# Editing a nanobody against a DRTGG domain-containing protein

The target is a DRTGG domain-containing protein from an Armatimonadota bacterium.

Target sequence: MRWSDLVAALDATEAVSAPDFEFENCAAADLLSDILGTDKEDFVILTGQASPQAIRTAIAVGALGMVVVRGKHLPAETIALAENHGVPLAVTRLRMFETCVTAGEHLWTSPSIKS

Starting nanobody, numbered sequentially along the chain: EVQLVESGGGLVQPGGSLRLSCAASGRISSIGIMGWYRQAPGKGRELVAGILTSDGLTGYADSVKGRFTISRDNAKNTLYLQMNSLRPEDTAVYYCAFKKYEYRGGLRERYDYWGQGTLVTVSS

Predicted structure:
């Protein structure tokens, strides 16, 4: 799935843009500690967290990008940290459940990829 | 440049405890993860626990939550794993790791530093 396709599907607004990229997984969590416990690679984070700590967590786990749900206002410090490190960052008005369903429909419903 | 040396592995009976240590040398970035991974015979290496170098936030694999505790002594540049209520399925080589990522021109570059591993055997 391409980042641009996810942003479009979520009707998201990019706070920090980047060249388009492909990804195969999402990690959805409102607790940043759960993201640290994941053993996924090449994933986009879906979270309700808008703090600079969320960006530090994303950088530390090597996330390809991050989507903040519920249309939350991103503090200037959060945007600056993501921009300074080149972390793709977007905001959707969708709530967590709808965001996860939408992302999952694009990631897991392809018959040519799924066994 | 970063070197990691594990110690504290050994043979322990089910229900027992061990404390692993990892001495780090070299520069540990302010944004990164120090962590413990394990590899059982015939299996891939898996995450056990991690701690953010920026603020000490911890995370655990579901299989070890409530039994294992990761901690870091920044002054000694040492990472710990306290392992309690050990089970036979915890038998593995345990590796200390430091991971960081740098984002460059839309590319993500990973830097992984690993220790040599320390064997933990849980057997009656």
């Amino acid at each position: 799935m391409r980042w641009s396709d996810l942003v479009a599907a979520l009707d998201a607004t990019e706070a920090v843009s980047a060249p388009d990229f492909e990804f195969e997984n999402c990690a959805a969590a409102d607790l940043l500690s759960d993201i640290l416990g994941t053993d996924k690679e090449d994933f986009v984070i879906l979270t309700g967290q808008a703090s600079p700590q969320a960006i530090r967590t994303a950088i530390a786990v090597g996330a390809l990008g991050m989507v903040v749900v519920r249309g939350k206002h991103l503090p200037a410090e959060t945007i600056a940290l993501a921009e300074n490190h080149g972390v793709p960052l977007a905001v959707t008005r969708l709530r967590m459940f709808e965001t996860c369903v939408t992302a999952g429909e694009h990631l897991w419903t392809s018959p040519s990829i799924k066994s | 440049e970063v070197q990691l040396v594990e110690s504290g592995g050994g043979l322990v009976q089910p229900g027992g405890s061990l404390r692993l240590s990892c001495a780090a040398s070299g520069r540990i970035s302010s944004i990164g993860i120090m962590g413990w991974y394990r590899q059982a015979p015939g299996k891939g290496r898996e995450l056990v626990a991690g701690i953010l170098t920026s603020d000490g936030l911890t995370g655990y694999a579901d299989s070890v939550k409530g039994r294992f505790t990761i901690s870091r002594d920044n002054a000694k540049n040492t990472l710990y794993l306290q392992m309690n209520s050990l089970r036979p399925e915890d038998t593995a080589v345990y590796y200390c790791a430091f991971k960081k990522y740098e984002y460059r021109g839309g590319l993500r570059e990973r830097y992984d530093y690993w220790g040599q591993g320390t064997l933990v055997t849980v057997s009656s």

All structures and binding effects described here were computed, not measured.

## T58W

The binder's T58, in CDR2, lay lightly against the target's S33 and L36. Replacing it with tryptophan was predicted to impair binding severely. W58 only grazed S33, and the binder's L47 lost its packing on the target's D39. The large ring probably could not be accommodated without shifting its neighbours.

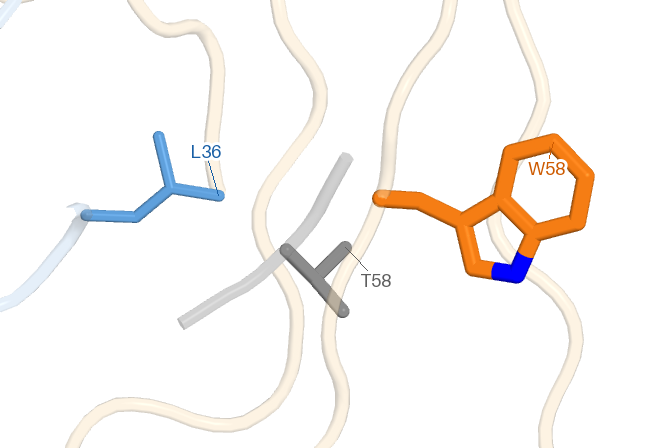
T58W beside the target's L36, with the old side chain in gray, the new one in orange and target residues in blue. The close-ups each come from a single predicted structure, whose polar contacts are dashed; some don't hold up in repeat predictions, and the text doesn't count them.

## G32Y

G32, in the binder's CDR1, made only faint contact with the target's A60. With tyrosine there, the modelled interaction got much weaker, and the mutant could not be placed reliably on the target. Glycine may leave necessary room here, or permit a backbone shape that other residues resist.

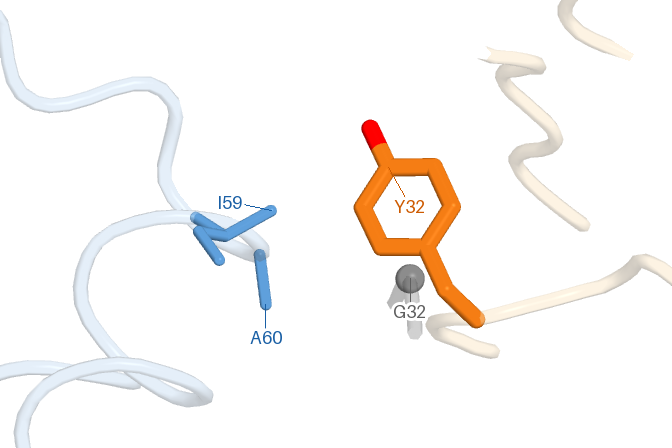
G32Y with the target's I59 and A60.

## S54G

The CDR2 residue S54 just brushed the target's R56. Trimming it to glycine left predicted binding about the same. G54 had no lasting contact, and the binder's I33 came off the target's V61, so neither touch seemed to matter much. The starting sequence remained the working design.

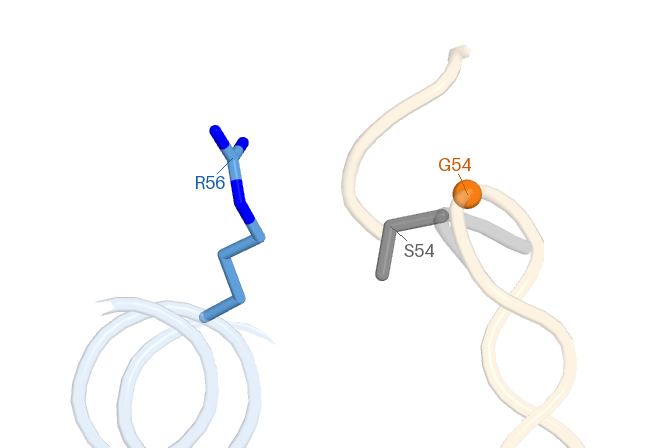
S54G near the target's R56.

## R108F

R108, in the binder's CDR3, formed a salt bridge with the target's D42, hydrogen-bonded to the backbone of G62 and packed against G62 and L64. Phenylalanine was predicted to destabilize the complex greatly, and no dependable binding arrangement emerged. The ring offers neither a charge nor a hydrogen-bond donor, which likely explains the loss.

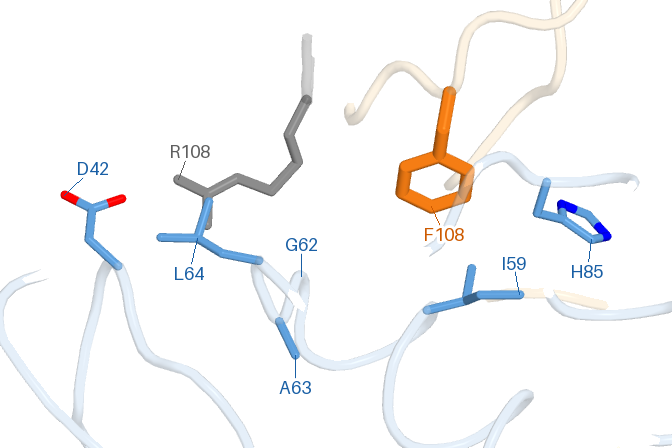
R108F laid onto the earlier design's pose, with the target's D42, G62, L64 and nearby residues.

## R108E

The next mutant swapped the same arginine, with its bonds to the target's D42 and G62, for glutamate. The modelled interaction became far weaker. E108 merely skimmed G62 and L64, and the binder's I33 left the target's V61. Glutamate cannot replace either bond, and its negative charge probably sat poorly near D42.

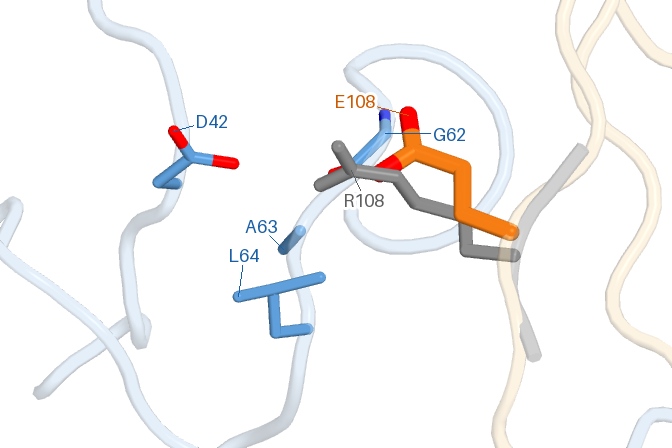
R108E with the target's D42, G62, A63 and L64.

## L107K

The binder's L107, also in CDR3, had no consistent contact with the target. Lysine in its place was predicted to improve binding, and this mutant became the working design.

K107 made no consistent contact either, but the interface shifted. The binder's I31 gained packing on the target's H85, L52 on T57, and Y103 on N84. Meanwhile, the binder's I33 lost V61, and Y103 lost both its packing on I59 and its hydrogen bond to the A63 backbone. The benefit may have come indirectly through the loop, since these exchanges do not clearly explain it.

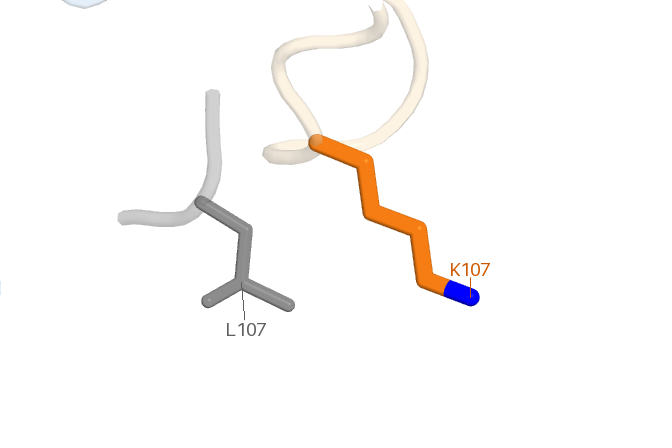
L107K with the old binder laid onto the new pose, and no target residue close enough to draw.

## I31E

In the working design, CDR1's I31 rested on the target's I59 and H85. Glutamate made no appreciable difference to predicted binding and was not kept. E31 retained only a glancing touch on H85, suggesting that the isoleucine's hydrophobic packing was dispensable.

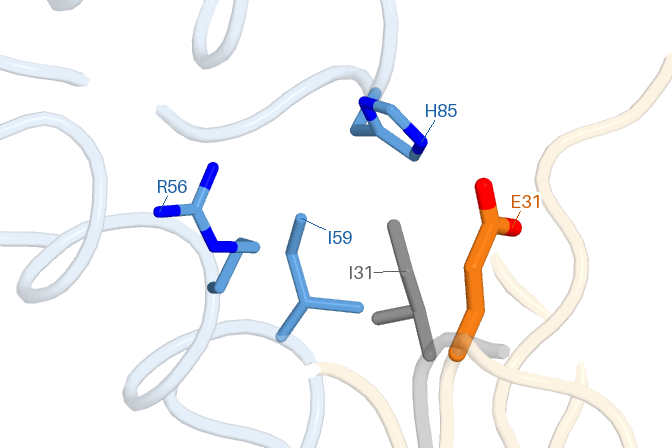
I31E with the target's R56, I59 and H85.

## R108I

With K107 in place, the binder's R108 was hydrogen-bonded to the backbone of the target's L64. Changing it to isoleucine was predicted to impair binding.

I108 packed on L64. The binder's Y103 moved off the target's N84 and H85, onto I59 and V87, and recovered its bond to the A63 backbone, but this did not compensate. Like phenylalanine and glutamate, isoleucine lacks arginine's positive, hydrogen-bonding tip, the likely common cause.

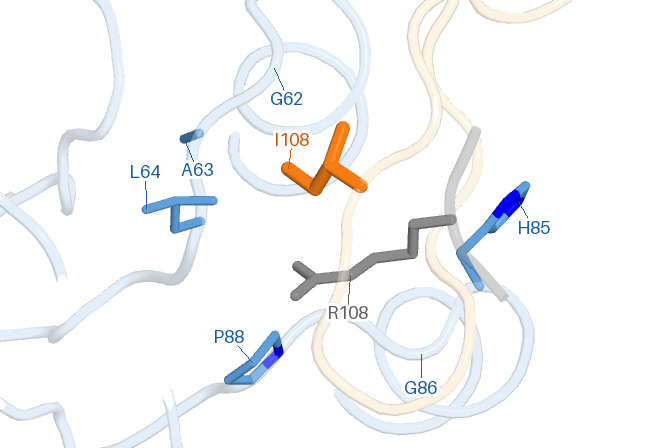
R108I with the target's G62, A63, L64 and nearby residues.

## Y101T

Y101, in the binder's CDR3, packed against the target's I59. The modelled interaction got stronger with threonine, and the edit joined L107K in the working design.

T101 hydrogen-bonded to the I59 backbone and packed on I59 and G62. The binder's Y103 left the target's N84 and regained I59 and the A63 backbone bond, while I31 picked up R56. The binder's R108 lost its bond to L64, and R110 its salt bridge with E41. A short side chain with a hydroxyl plausibly let the loop settle closer to the end of the target's helix, where backbone carbonyls are often available.

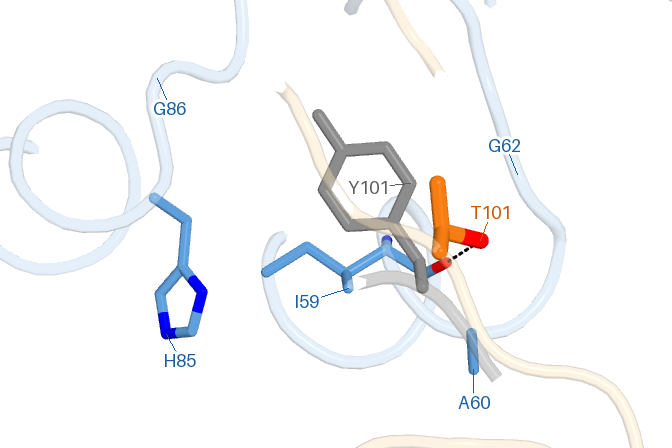
Y101T with the target's I59, A60, G62, H85 and G86.

## K100E

The neighbouring binder residue K100 had no regular partner on the target. Reversing its charge with glutamate was predicted to leave the complex about as stable as before. E100 found no partner either, so charge here seemed unimportant, and the lysine stayed.

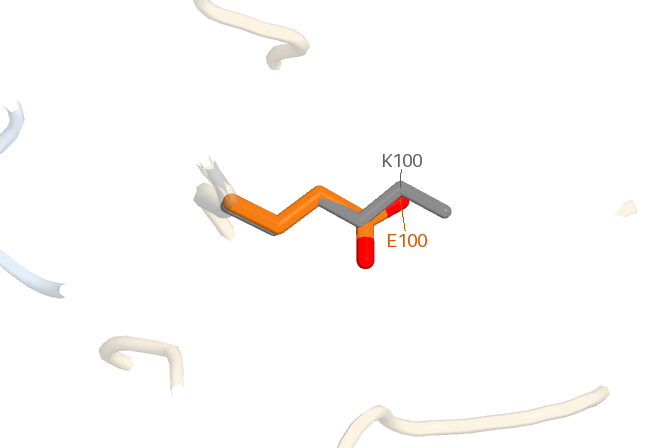
K100E, with no target residue close enough to draw.

## G32T

This mutant put threonine at the binder's G32, which still barely reached the target's A60. The edit was predicted to destabilize the complex sharply. T32 did pack on A60, but the binder's I31 lost the target's R56 and I59, and T101 lost its packing on I59. Together with tyrosine, this suggested that even modest bulk here disturbs the surrounding fit.

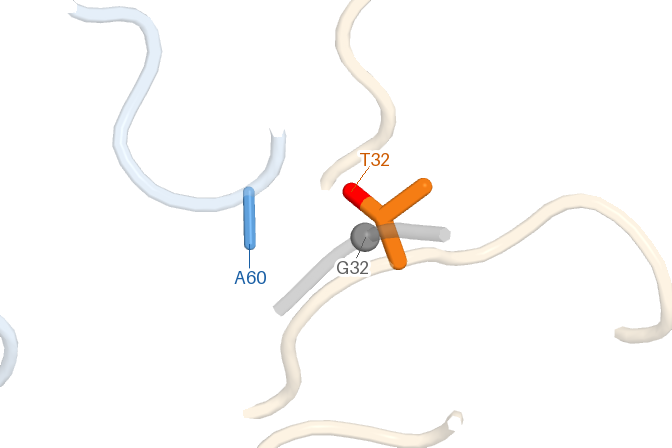
G32T beside the target's A60.

## Y103W

CDR3's Y103 lay across the target's I59, H85, G86 and V87 and hydrogen-bonded to the A63 backbone. Tryptophan weakened the modelled interaction.

W103 bonded to the H85 backbone instead and packed only on H85 and G86. The binder's T101 also lost the target's G62, and R108 lost the salt bridge it had by then re-formed with D42. Tyrosine's narrower ring and terminal hydroxyl apparently suited this site better.

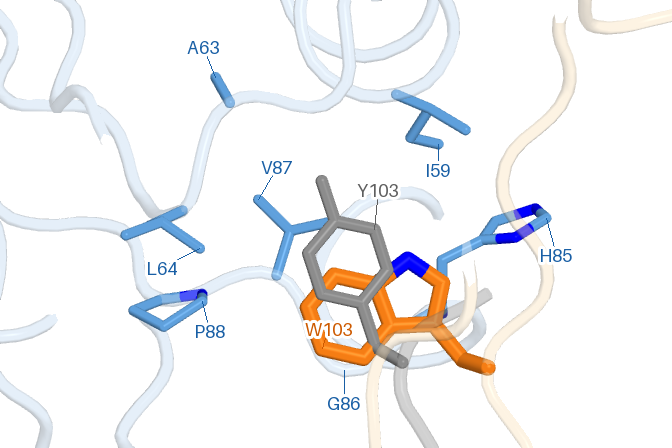
Y103W with the target's I59, A63, H85, G86, V87 and nearby residues.

## L52H

The binder's L52, in CDR2, packed against the target's L36 and T57. A histidine was predicted to impair binding heavily. H52 packed on L36, R56 and A60 and even hydrogen-bonded to the R56 backbone, so the contacts alone did not account for the result. Burying a polar ring against a largely hydrophobic surface may have cost more than the bond returned.

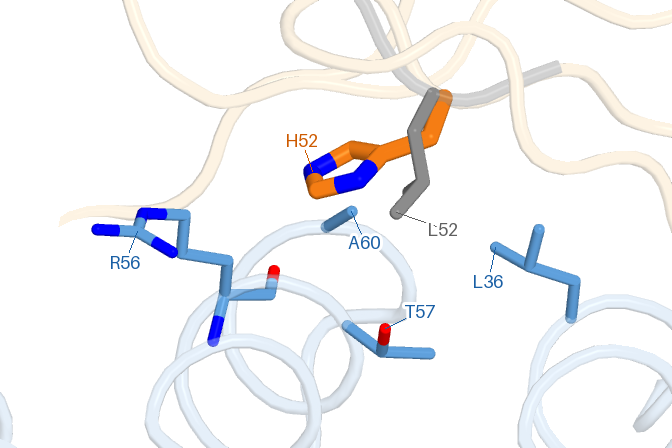
L52H with the target's L36, R56, T57 and A60.

## D112E

D112, near the end of the binder's CDR3, had no persistent contact with the target. Lengthening it to glutamate was predicted to stabilize the complex, and the edit was carried into the working design. E112 lay near the target's E41, a pairing of like charges that would normally be unfavorable. The contacts left this gain unexplained.

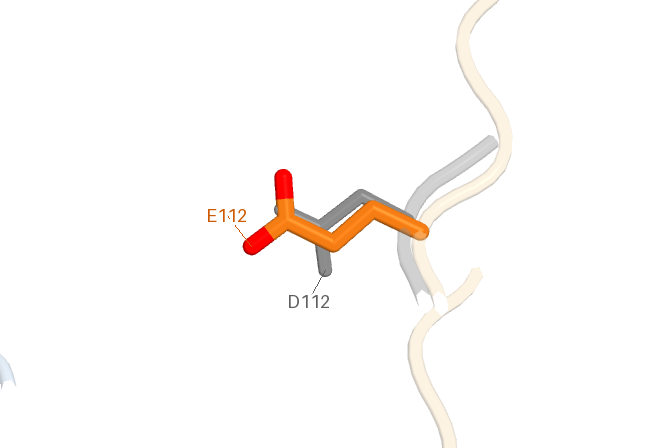
D112E, with no target residue close enough to draw.

## G59S

The binder's G59, in CDR2, lightly touched the target's S33, L36 and G37. With serine, the modelled interaction got weaker.

S59 hydrogen-bonded to the S33 backbone and packed on S33 and L36, while the binder's I33 gained L36 and V61. However, the framework's L47 lost its packing and backbone bond with the target's D39, and K65 lost its salt bridge with D34. The added side chain may have nudged the framework away.

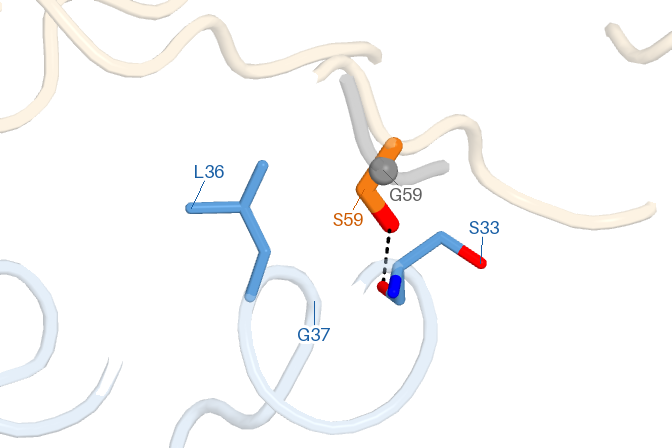
G59S with the target's S33, L36 and G37.

## R110E

By now, CDR3's R110 hydrogen-bonded to the backbone of the target's A60 and V61 and packed on V61 and G62. Glutamate here was predicted to destabilize the complex severely.

E110 only grazed G62. The binder's I31 lost the target's R56, T101 lost its packing on I59, and E112 was no longer near E41. The carbonyls at a helix's end favor a positive hydrogen-bond donor, so an acid was probably repelled.

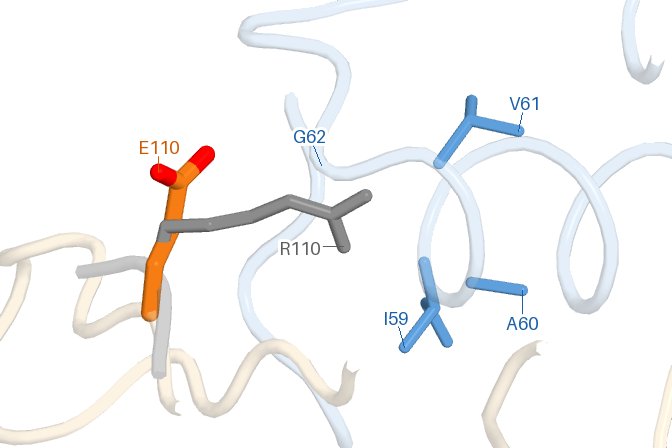
R110E with the target's I59, A60, V61 and G62.

## The final design

The best design combined L107K, Y101T and D112E. It was predicted to bind far better than the start, with a confidently modelled interface.

Final sequence: EVQLVESGGGLVQPGGSLRLSCAASGRISSIGIMGWYRQAPGKGRELVAGILTSDGLTGYADSVKGRFTISRDNAKNTLYLQMNSLRPEDTAVYYCAFKKTEYRGGKRERYEYWGQGTLVTVSS

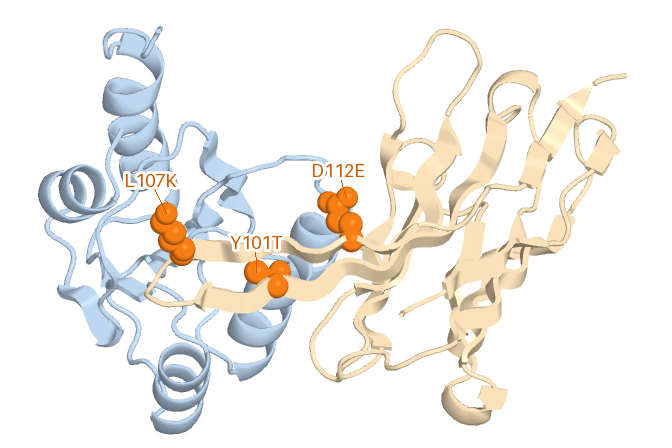
The final complex, with the target in pale blue, the binder in pale orange and the side chains that differ from the start as orange spheres.

## What this target wants

The predictions favor a CDR3 that hydrogen-bonds to the target's backbone from I59 to A63. That means a small threonine at binder position 101, tyrosine at 103 lying across I59 and H85 to P88, and arginines at 108 and 110, with R108 also pairing with the target's D42. Lysine at 107 and glutamate at 112 are favored too, for unclear reasons.

On the target's L36 and T57, the models prefer a hydrophobic leucine at binder position 52. The binder's I33, L47, D55, L57 and K65 also contacted the target but were never edited. Positions 31, 54 and 100 each tolerated the substitution tried.

The predictions argue against acids at binder positions 108 and 110, hydrophobic replacements for R108, and extra bulk at G32, T58, G59 or Y103. A new local contact was often a poor trade when it displaced others nearby.